Substitutions in a minibinder against an HU family protein

The target is an HU family DNA-binding protein from Prosthecochloris.

Target sequence: MKNDPCIQGLKEKLERDGLSVEPLLRAVCRCMAEELLERGSVCLRGLGCFEVAEYPPVPAGGQLLPPARRLRFHTRPVNDDKLSILVSCRAGVSPAQARNFMKVLGGCLEKAVRSSRELRIRGIGAFCEQEGRYIFVPDDSFEELLNAATLHLTAIDIEGR

Starting binder, the first baseline: MSEEEEEYEELKEQAKILLENAEKGDKGAEAKFQATLAEIAGEFGKEKLEKVIEELREELKRR

In silico complex, binder last:
């Protein structure tokens, strides 16, 4: 998100109007990460919906792999205001300000997708063109965090009490 | 310290606090802890995230 020229141009316009875009963009990314980790899905206006999918244990190389959680993306229209409400709370702006920001951001994201520009959602993943297809590639670190609560890393389970 | 080092240290401190709260049974803190780790990875890279995780593991062993 931060490096898209379309978003940079809107950043300049919105900051001229006294609205600080960088904290809002950071709030969007943080709220998305929290929703994915807590509830397993989040939808972003202008792009679509991200989901945590679980795959059952499968045999591989004579062993049974543990269940795996993966981050997936589906393009579809987004009609709800859930993320804008979360962003309003986190960034300390009014619900109307957050809704307007998310609507403007959504327009920029739609344009970037139509132009097949690289879009990075910090801490989560990136959209990029690979082999003539525009795809979402999750960050390895984020998928590791998705699986830490299932496999190896919760604060409660590391050492006992 | 630079602005980036200050942000890194602030996120690391947030992660420590959230981990402590999750251990105390704060049901909302676990997801926030993991999201803070995701932010560290996104801003500073996977190697910095791995260092934070190792530091947290060492701190828990001392308890």

Nothing here is measured in a lab: both the structures and the effects of substitutions are computed predictions.

Is the binder mutant A35Q/L37Q/E43A better than the baseline, worse, or tied?

Prediction: Far worse. In the baseline's second helix, A35 rests against target R30, A33 and E34, binder L37 meets target L145, and binder E43 pairs with target R122. The mutant cannot be placed reliably. Glutamine may crowd the alanine's site or be too polar to replace leucine, but neither effect is isolated.

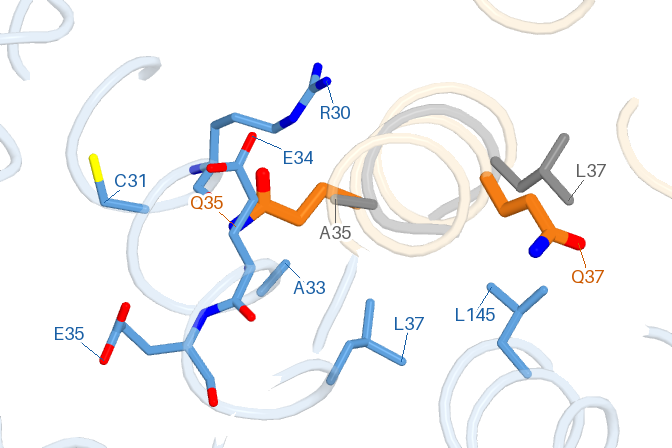
A35Q and L37Q overlaid on the baseline pose near target R30, A33, E34 and L145, with old side chains gray, new ones orange and target residues blue. These views use one predicted model apiece and draw its polar contacts as dashes; some don't hold up in repeat predictions, and the text doesn't count them.

With A22E/A41E/G42A, is binding tightened or loosened?

Prediction: Greatly loosened, by the look of it. Binder A22 starts with no stable contact, while A41 grazes target S141 and binder G42 grazes target R122 and G123. No dependable pose emerges for the mutant. The added bulk or charge may fit poorly, though such light contacts explain little.

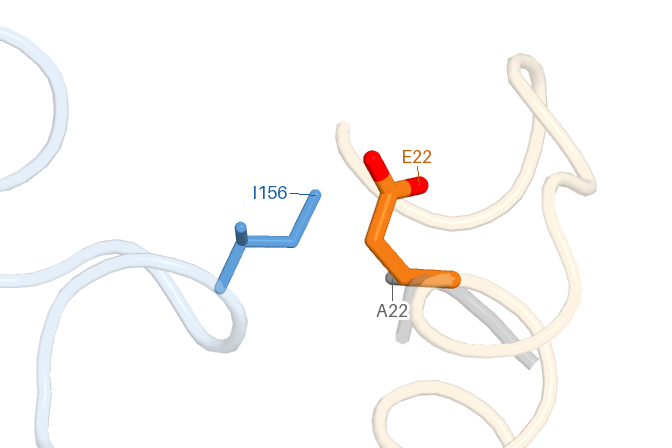
A22E overlaid on the baseline pose, with target I156.

Does Q14P/L37E/A41R improve or worsen binding?

Prediction: Worsens it sharply, leaving the pose uncertain. Binder Q14 and A41 only brush target R30 and S141, respectively, whereas binder L37 lies against target L145. Glutamate would put a charge at that hydrophobic contact, and proline could distort the first helix, so there are several plausible causes.

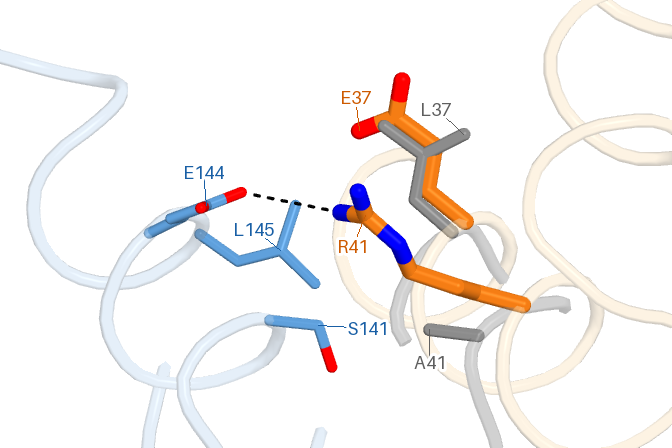
A41R and L37E beside target S141, E144 and L145.

Would E23L/A35Y disrupt binding or enhance it?

Prediction: Binding is severely disrupted. Binder E23 has no lasting partner, but A35 sits against the target helix bearing R30, A33 and E34. A tyrosine ring is probably too large for a site that suits a methyl group, although there is no trustworthy mutant pose to show it.

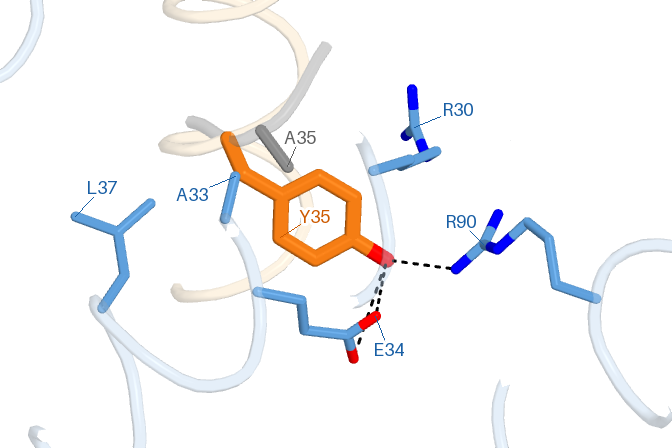
A35Y among target R30, A33, E34, L37 and R90.

Does K32W/L49T show enhanced affinity over the baseline?

Prediction: No, greatly diminished. Binder K32 lightly touches target R30 and E34, and binder L49, in the third helix, skims target S141. The mutant's placement is unresolved. Losing a positive charge near target E34 might matter, as might putting threonine, a poorer helix former, in place of leucine.

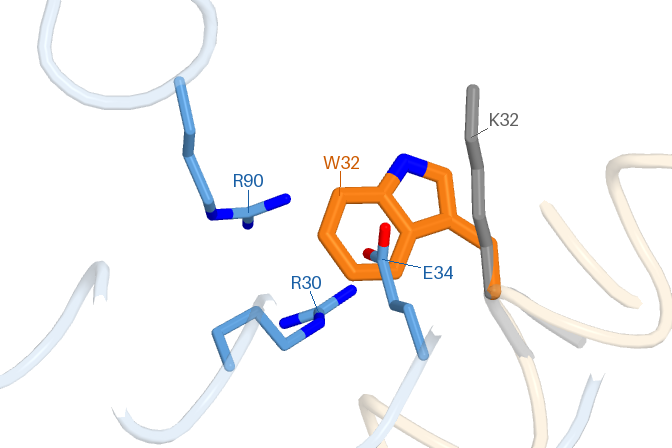
K32W overlaid on the baseline pose near target R30, E34 and R90.

Would E39Q/E43L/K46E bind more weakly than the baseline, or more strongly?

Prediction: Much more weakly, most likely. Binder E39, E43 and K46 form salt bridges with target R30, R122 and E144, respectively. The mutant neutralizes two of these charges, reverses the third and finds no convincing pose. Charge pairing seems to matter collectively, which need not make every pair essential.

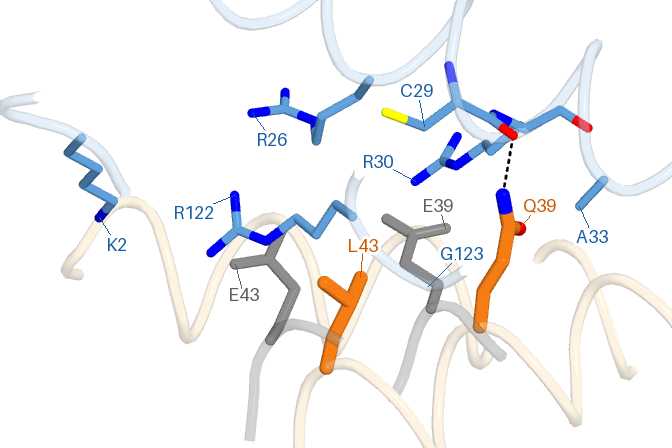
E39Q and E43L near target R26, R30, R122 and G123.

How does Q34D/R57K rate: better, worse or a tie?

Prediction: Worse. Binder Q34 leans on target L37 and hydrogen bonds to the backbone of target L145. Aspartate, shorter and unable to donate such a bond, keeps only the packing. Binder position 57 meanwhile trades a faint contact with target L153 for faint ones with I156 and E159. The starting design remains the baseline.

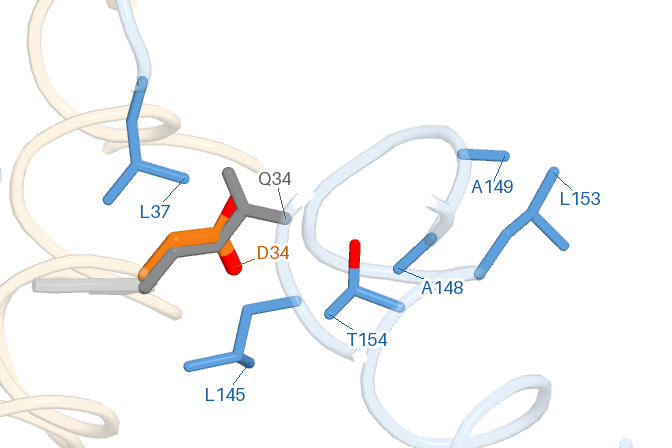
Q34D near target L37, L145, A148 and A149.

Does A31V/Q34N/K61R tighten or loosen binding?

Prediction: Tightens it, apparently, and this becomes the baseline. Binder position 31 moves its packing from target L37 and E38 to E34 and E38. Binder N34 keeps target L37 but lacks the backbone bond, and binder R61 now grazes target E159 and R161. Elsewhere, binder E7 gains a salt bridge to target R26 and binder L60 meets target I156, while binder A35 leaves target A33. The gains may outweigh the losses, but no single substitution can be credited.

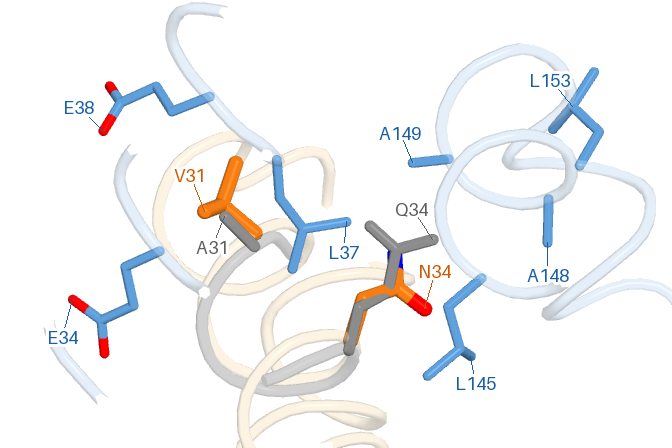
Q34N and A31V with target E34, L37, E38 and L145.

Can you tell whether E7D/K32E/R61E improves or worsens binding?

Prediction: Worsens it greatly. The shorter binder D7 loses the salt bridge to target R26, binder E32 brings a negative charge close to target E34, and binder E61 gives up the light contacts with target E159 and R161. Lost reach and charge repulsion are both reasonable explanations.

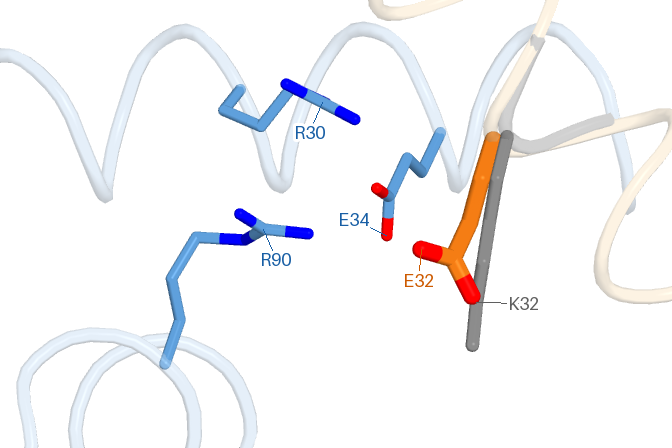
K32E near target R30, E34 and R90.

Would K32A/N34I/R62K disrupt binding or help it?

Prediction: Binding is disrupted. Binder I34 adds packing against target L145, while binder position 32 stays marginal and 62 stays out of contact. However, the pose shifts. New contacts form, including two with target R122, but binder A35 loses target R30 and E34, and binder L60 loses target I156. A local gain may come at the cost of the overall fit.

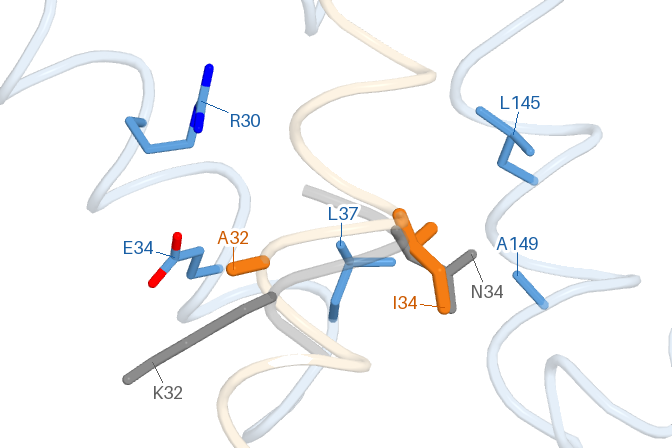
N34I and K32A with target R30, E34, L37 and L145.

Is affinity enhanced over the baseline in L37N/L49R?

Prediction: No, heavily diminished, with no reliable pose. Binder L37, the partner of target L145, becomes polar, and binder L49, at the edge of target S141, becomes charged. Glutamine, glutamate and asparagine at binder position 37 all accompany large losses, suggesting a need for hydrophobic packing, though none is tested alone.

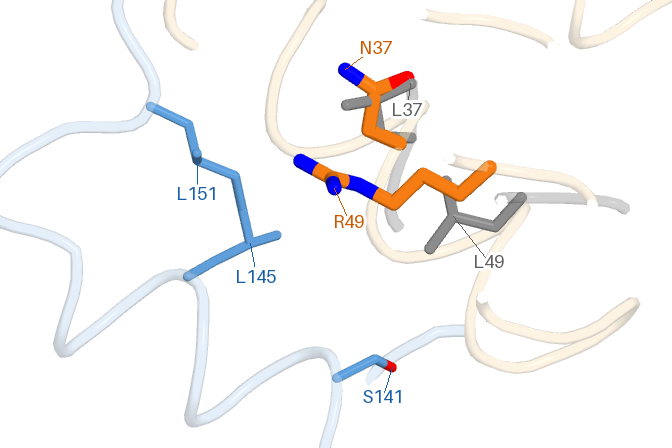
L49R and L37N near target S141, L145 and L151.

Would E23A/K32R be a weaker or a stronger binder than the baseline?

Prediction: Far weaker, most likely. Binder position 23 has no stable contact before or after, and binder R32 brushes target R30 and E34 just as lysine does, with the same charge. The contacts do not explain this result.

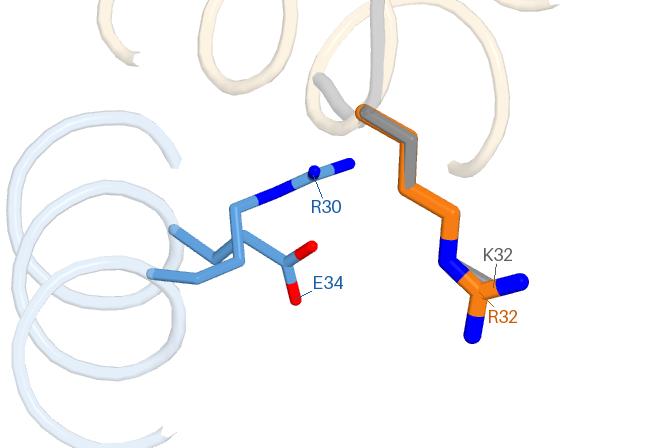
K32R beside target R30 and E34.

Which tag fits G28R/N34K: better, worse or tie?

Prediction: Better, and both substitutions carry forward. Binder K34 keeps the packing against target L37 and adds hydrogen bonds to the backbone of target L145 and A148. Lysine's long chain plausibly covers the leucine while delivering its amine to backbone carbonyls. Binder position 28 makes no lasting contact either way, but replacing glycine could steady the helix.

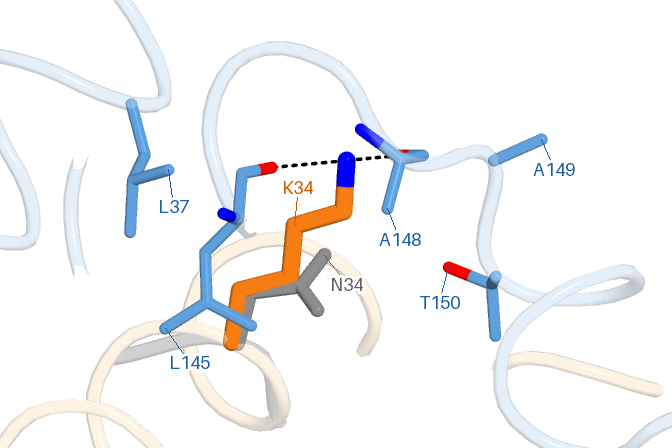
N34K with target L37, L145, A148, A149 and T150.

With Q14E/V31L, is binding tighter or looser?

Prediction: Looser, by the look of it. Binder E14 turns a glancing contact with target R30 into a salt bridge, and binder L31 lies against target L37 and E38 instead of E34 and E38. Leucine may fit less well, or E14 may compete with binder E39 for the arginine; the contacts do not settle it.

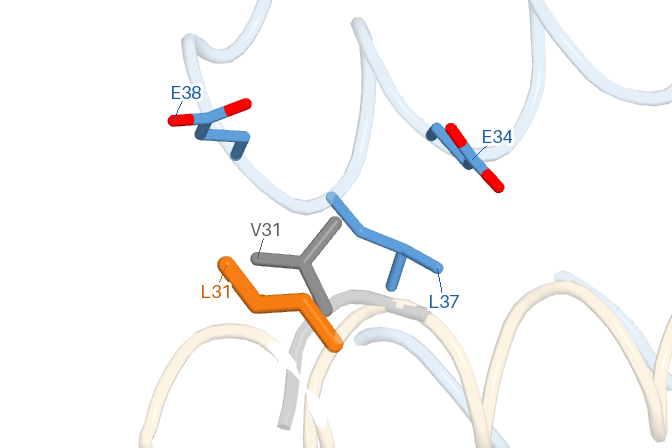
V31L beside target E34, L37 and E38.

Does R28H/V31H/K46N improve binding or worsen it?

Prediction: Neither; it looks neutral, so the baseline stays. Binder H28 gains a hydrogen bond to target E38, and binder H31 contacts target L37 and E38 while bonding to the former's backbone. Binder N46 loses the salt bridge to target E144 and only grazes S141. These gains and losses may cancel.

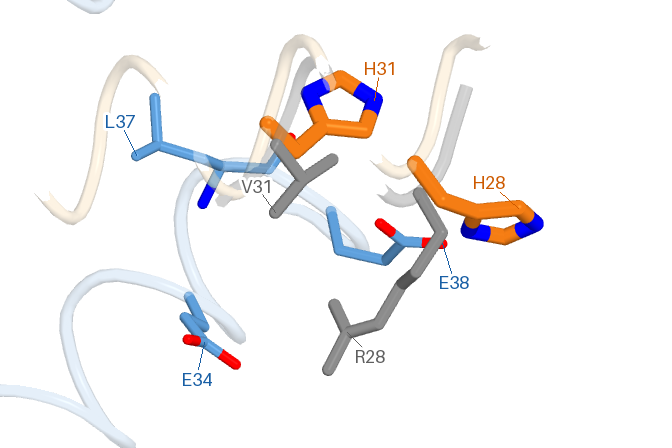
V31H and R28H beside target E34, L37 and E38.

Would V31A/E43K disrupt binding or strengthen it?

Prediction: Binding looks undisturbed, and the baseline is kept. Binder A31 meets target L37 in place of E34, retaining E38. Binder K43 still lies against target R122, but like charges replace the salt bridge. That bridge may be dispensable, or new packing by binder E7, K32 and A35 may compensate.

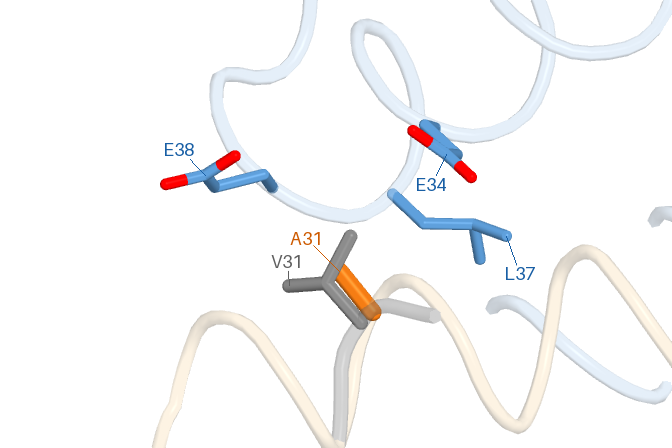
V31A beside target E34, L37 and E38.

Does E7M/E23L/E59M show enhanced affinity over the baseline?

Prediction: Yes, enhanced, and all three substitutions are kept. Binder E7 only grazes target R26 in this baseline, whereas M7 settles against it. Binder L23 reaches target L151, where glutamate has no steady partner, and binder position 59 stays out of contact. Added nonpolar packing along the first helix is the likely benefit. This also points to A35Y as the problem in E23L/A35Y.

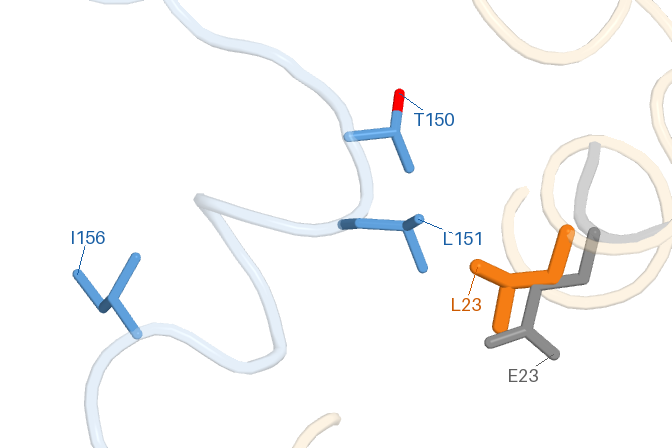
E23L near target T150, L151 and I156.

Would L18F/I53T bind more weakly or more strongly than the baseline?

Prediction: Probably neither; they are roughly equal, and the mutant is not adopted. Before and after, binder position 18 only skims target R30, and binder position 53 only skims target L153. Such peripheral contacts may leave room for changes in size and polarity.

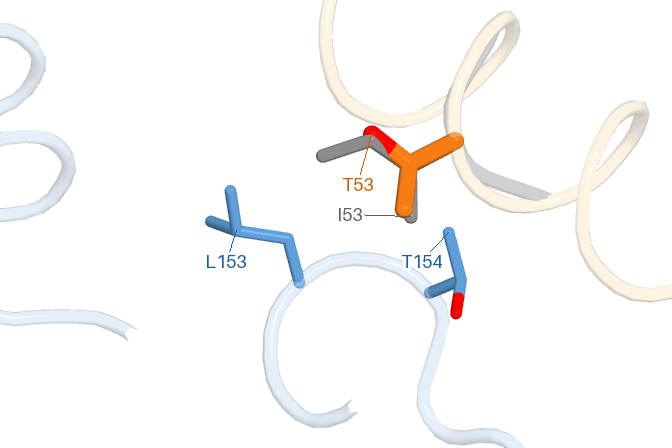
I53T near target L153 and T154.

Is T36F/E39Y better, worse or tied with the baseline?

Prediction: Far worse. Binder T36 hydrogen bonds to target R30, and binder E39 forms salt bridges with target R26 and R30. The aromatic replacements offer only packing. Despite some gains elsewhere, binder K34, A35 and L60 also lose packing against target L145, R30 and T154, respectively. These arginines seem to need polar partners here.

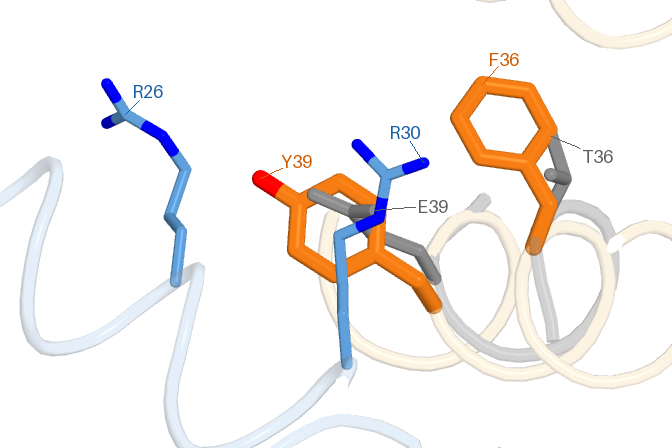
E39Y and T36F beside target R26 and R30.

The best design overall carries E7M, E23L, G28R, A31V, Q34K, E59M and K61R. It is predicted to bind far better than the start, with a confidently modelled interface.

Final sequence: MSEEEEMYEELKEQAKILLENALKGDKRAEVKFKATLAEIAGEFGKEKLEKVIEELREMLRRR

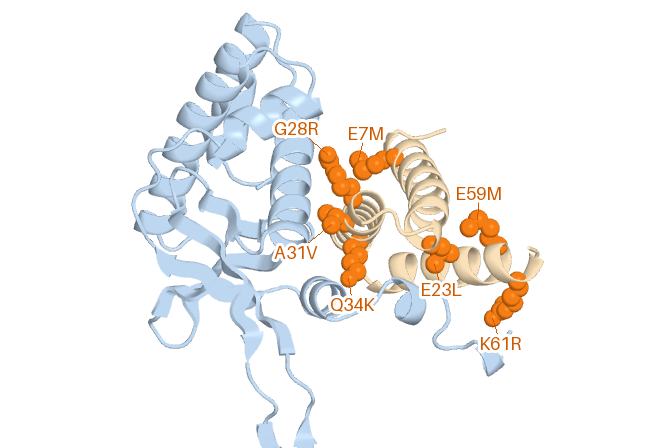
The whole final complex, with the target pale blue, the binder pale orange and side chains that differ from the start as orange spheres.

What does this target want from a binder?

The predictions favor an interface carried by the binder's second helix: small A35 against target R30 and E34, hydrophobic binder L37 and A38 against target L145 and F142, and polar binder T36 and acidic E39 facing target R30, with E39 also reaching target R26. At binder position 34 they favor lysine, which combines packing with backbone hydrogen bonds. Nonpolar side chains at binder positions 7 and 23 extend the packing to target R26 and L151. Valine suits binder position 31, though alanine and histidine appear in ties, as does the loss of either salt bridge at binder 43 or 46.

The predictions disfavor bulk at binder position 35, polar residues at 37, aromatics at 36 and 39 together, and changing the charges at 39, 43 and 46 all at once. Every mutant that replaces binder K32 also fares worse. Because the substitutions always come in groups, each of these preferences remains an inference.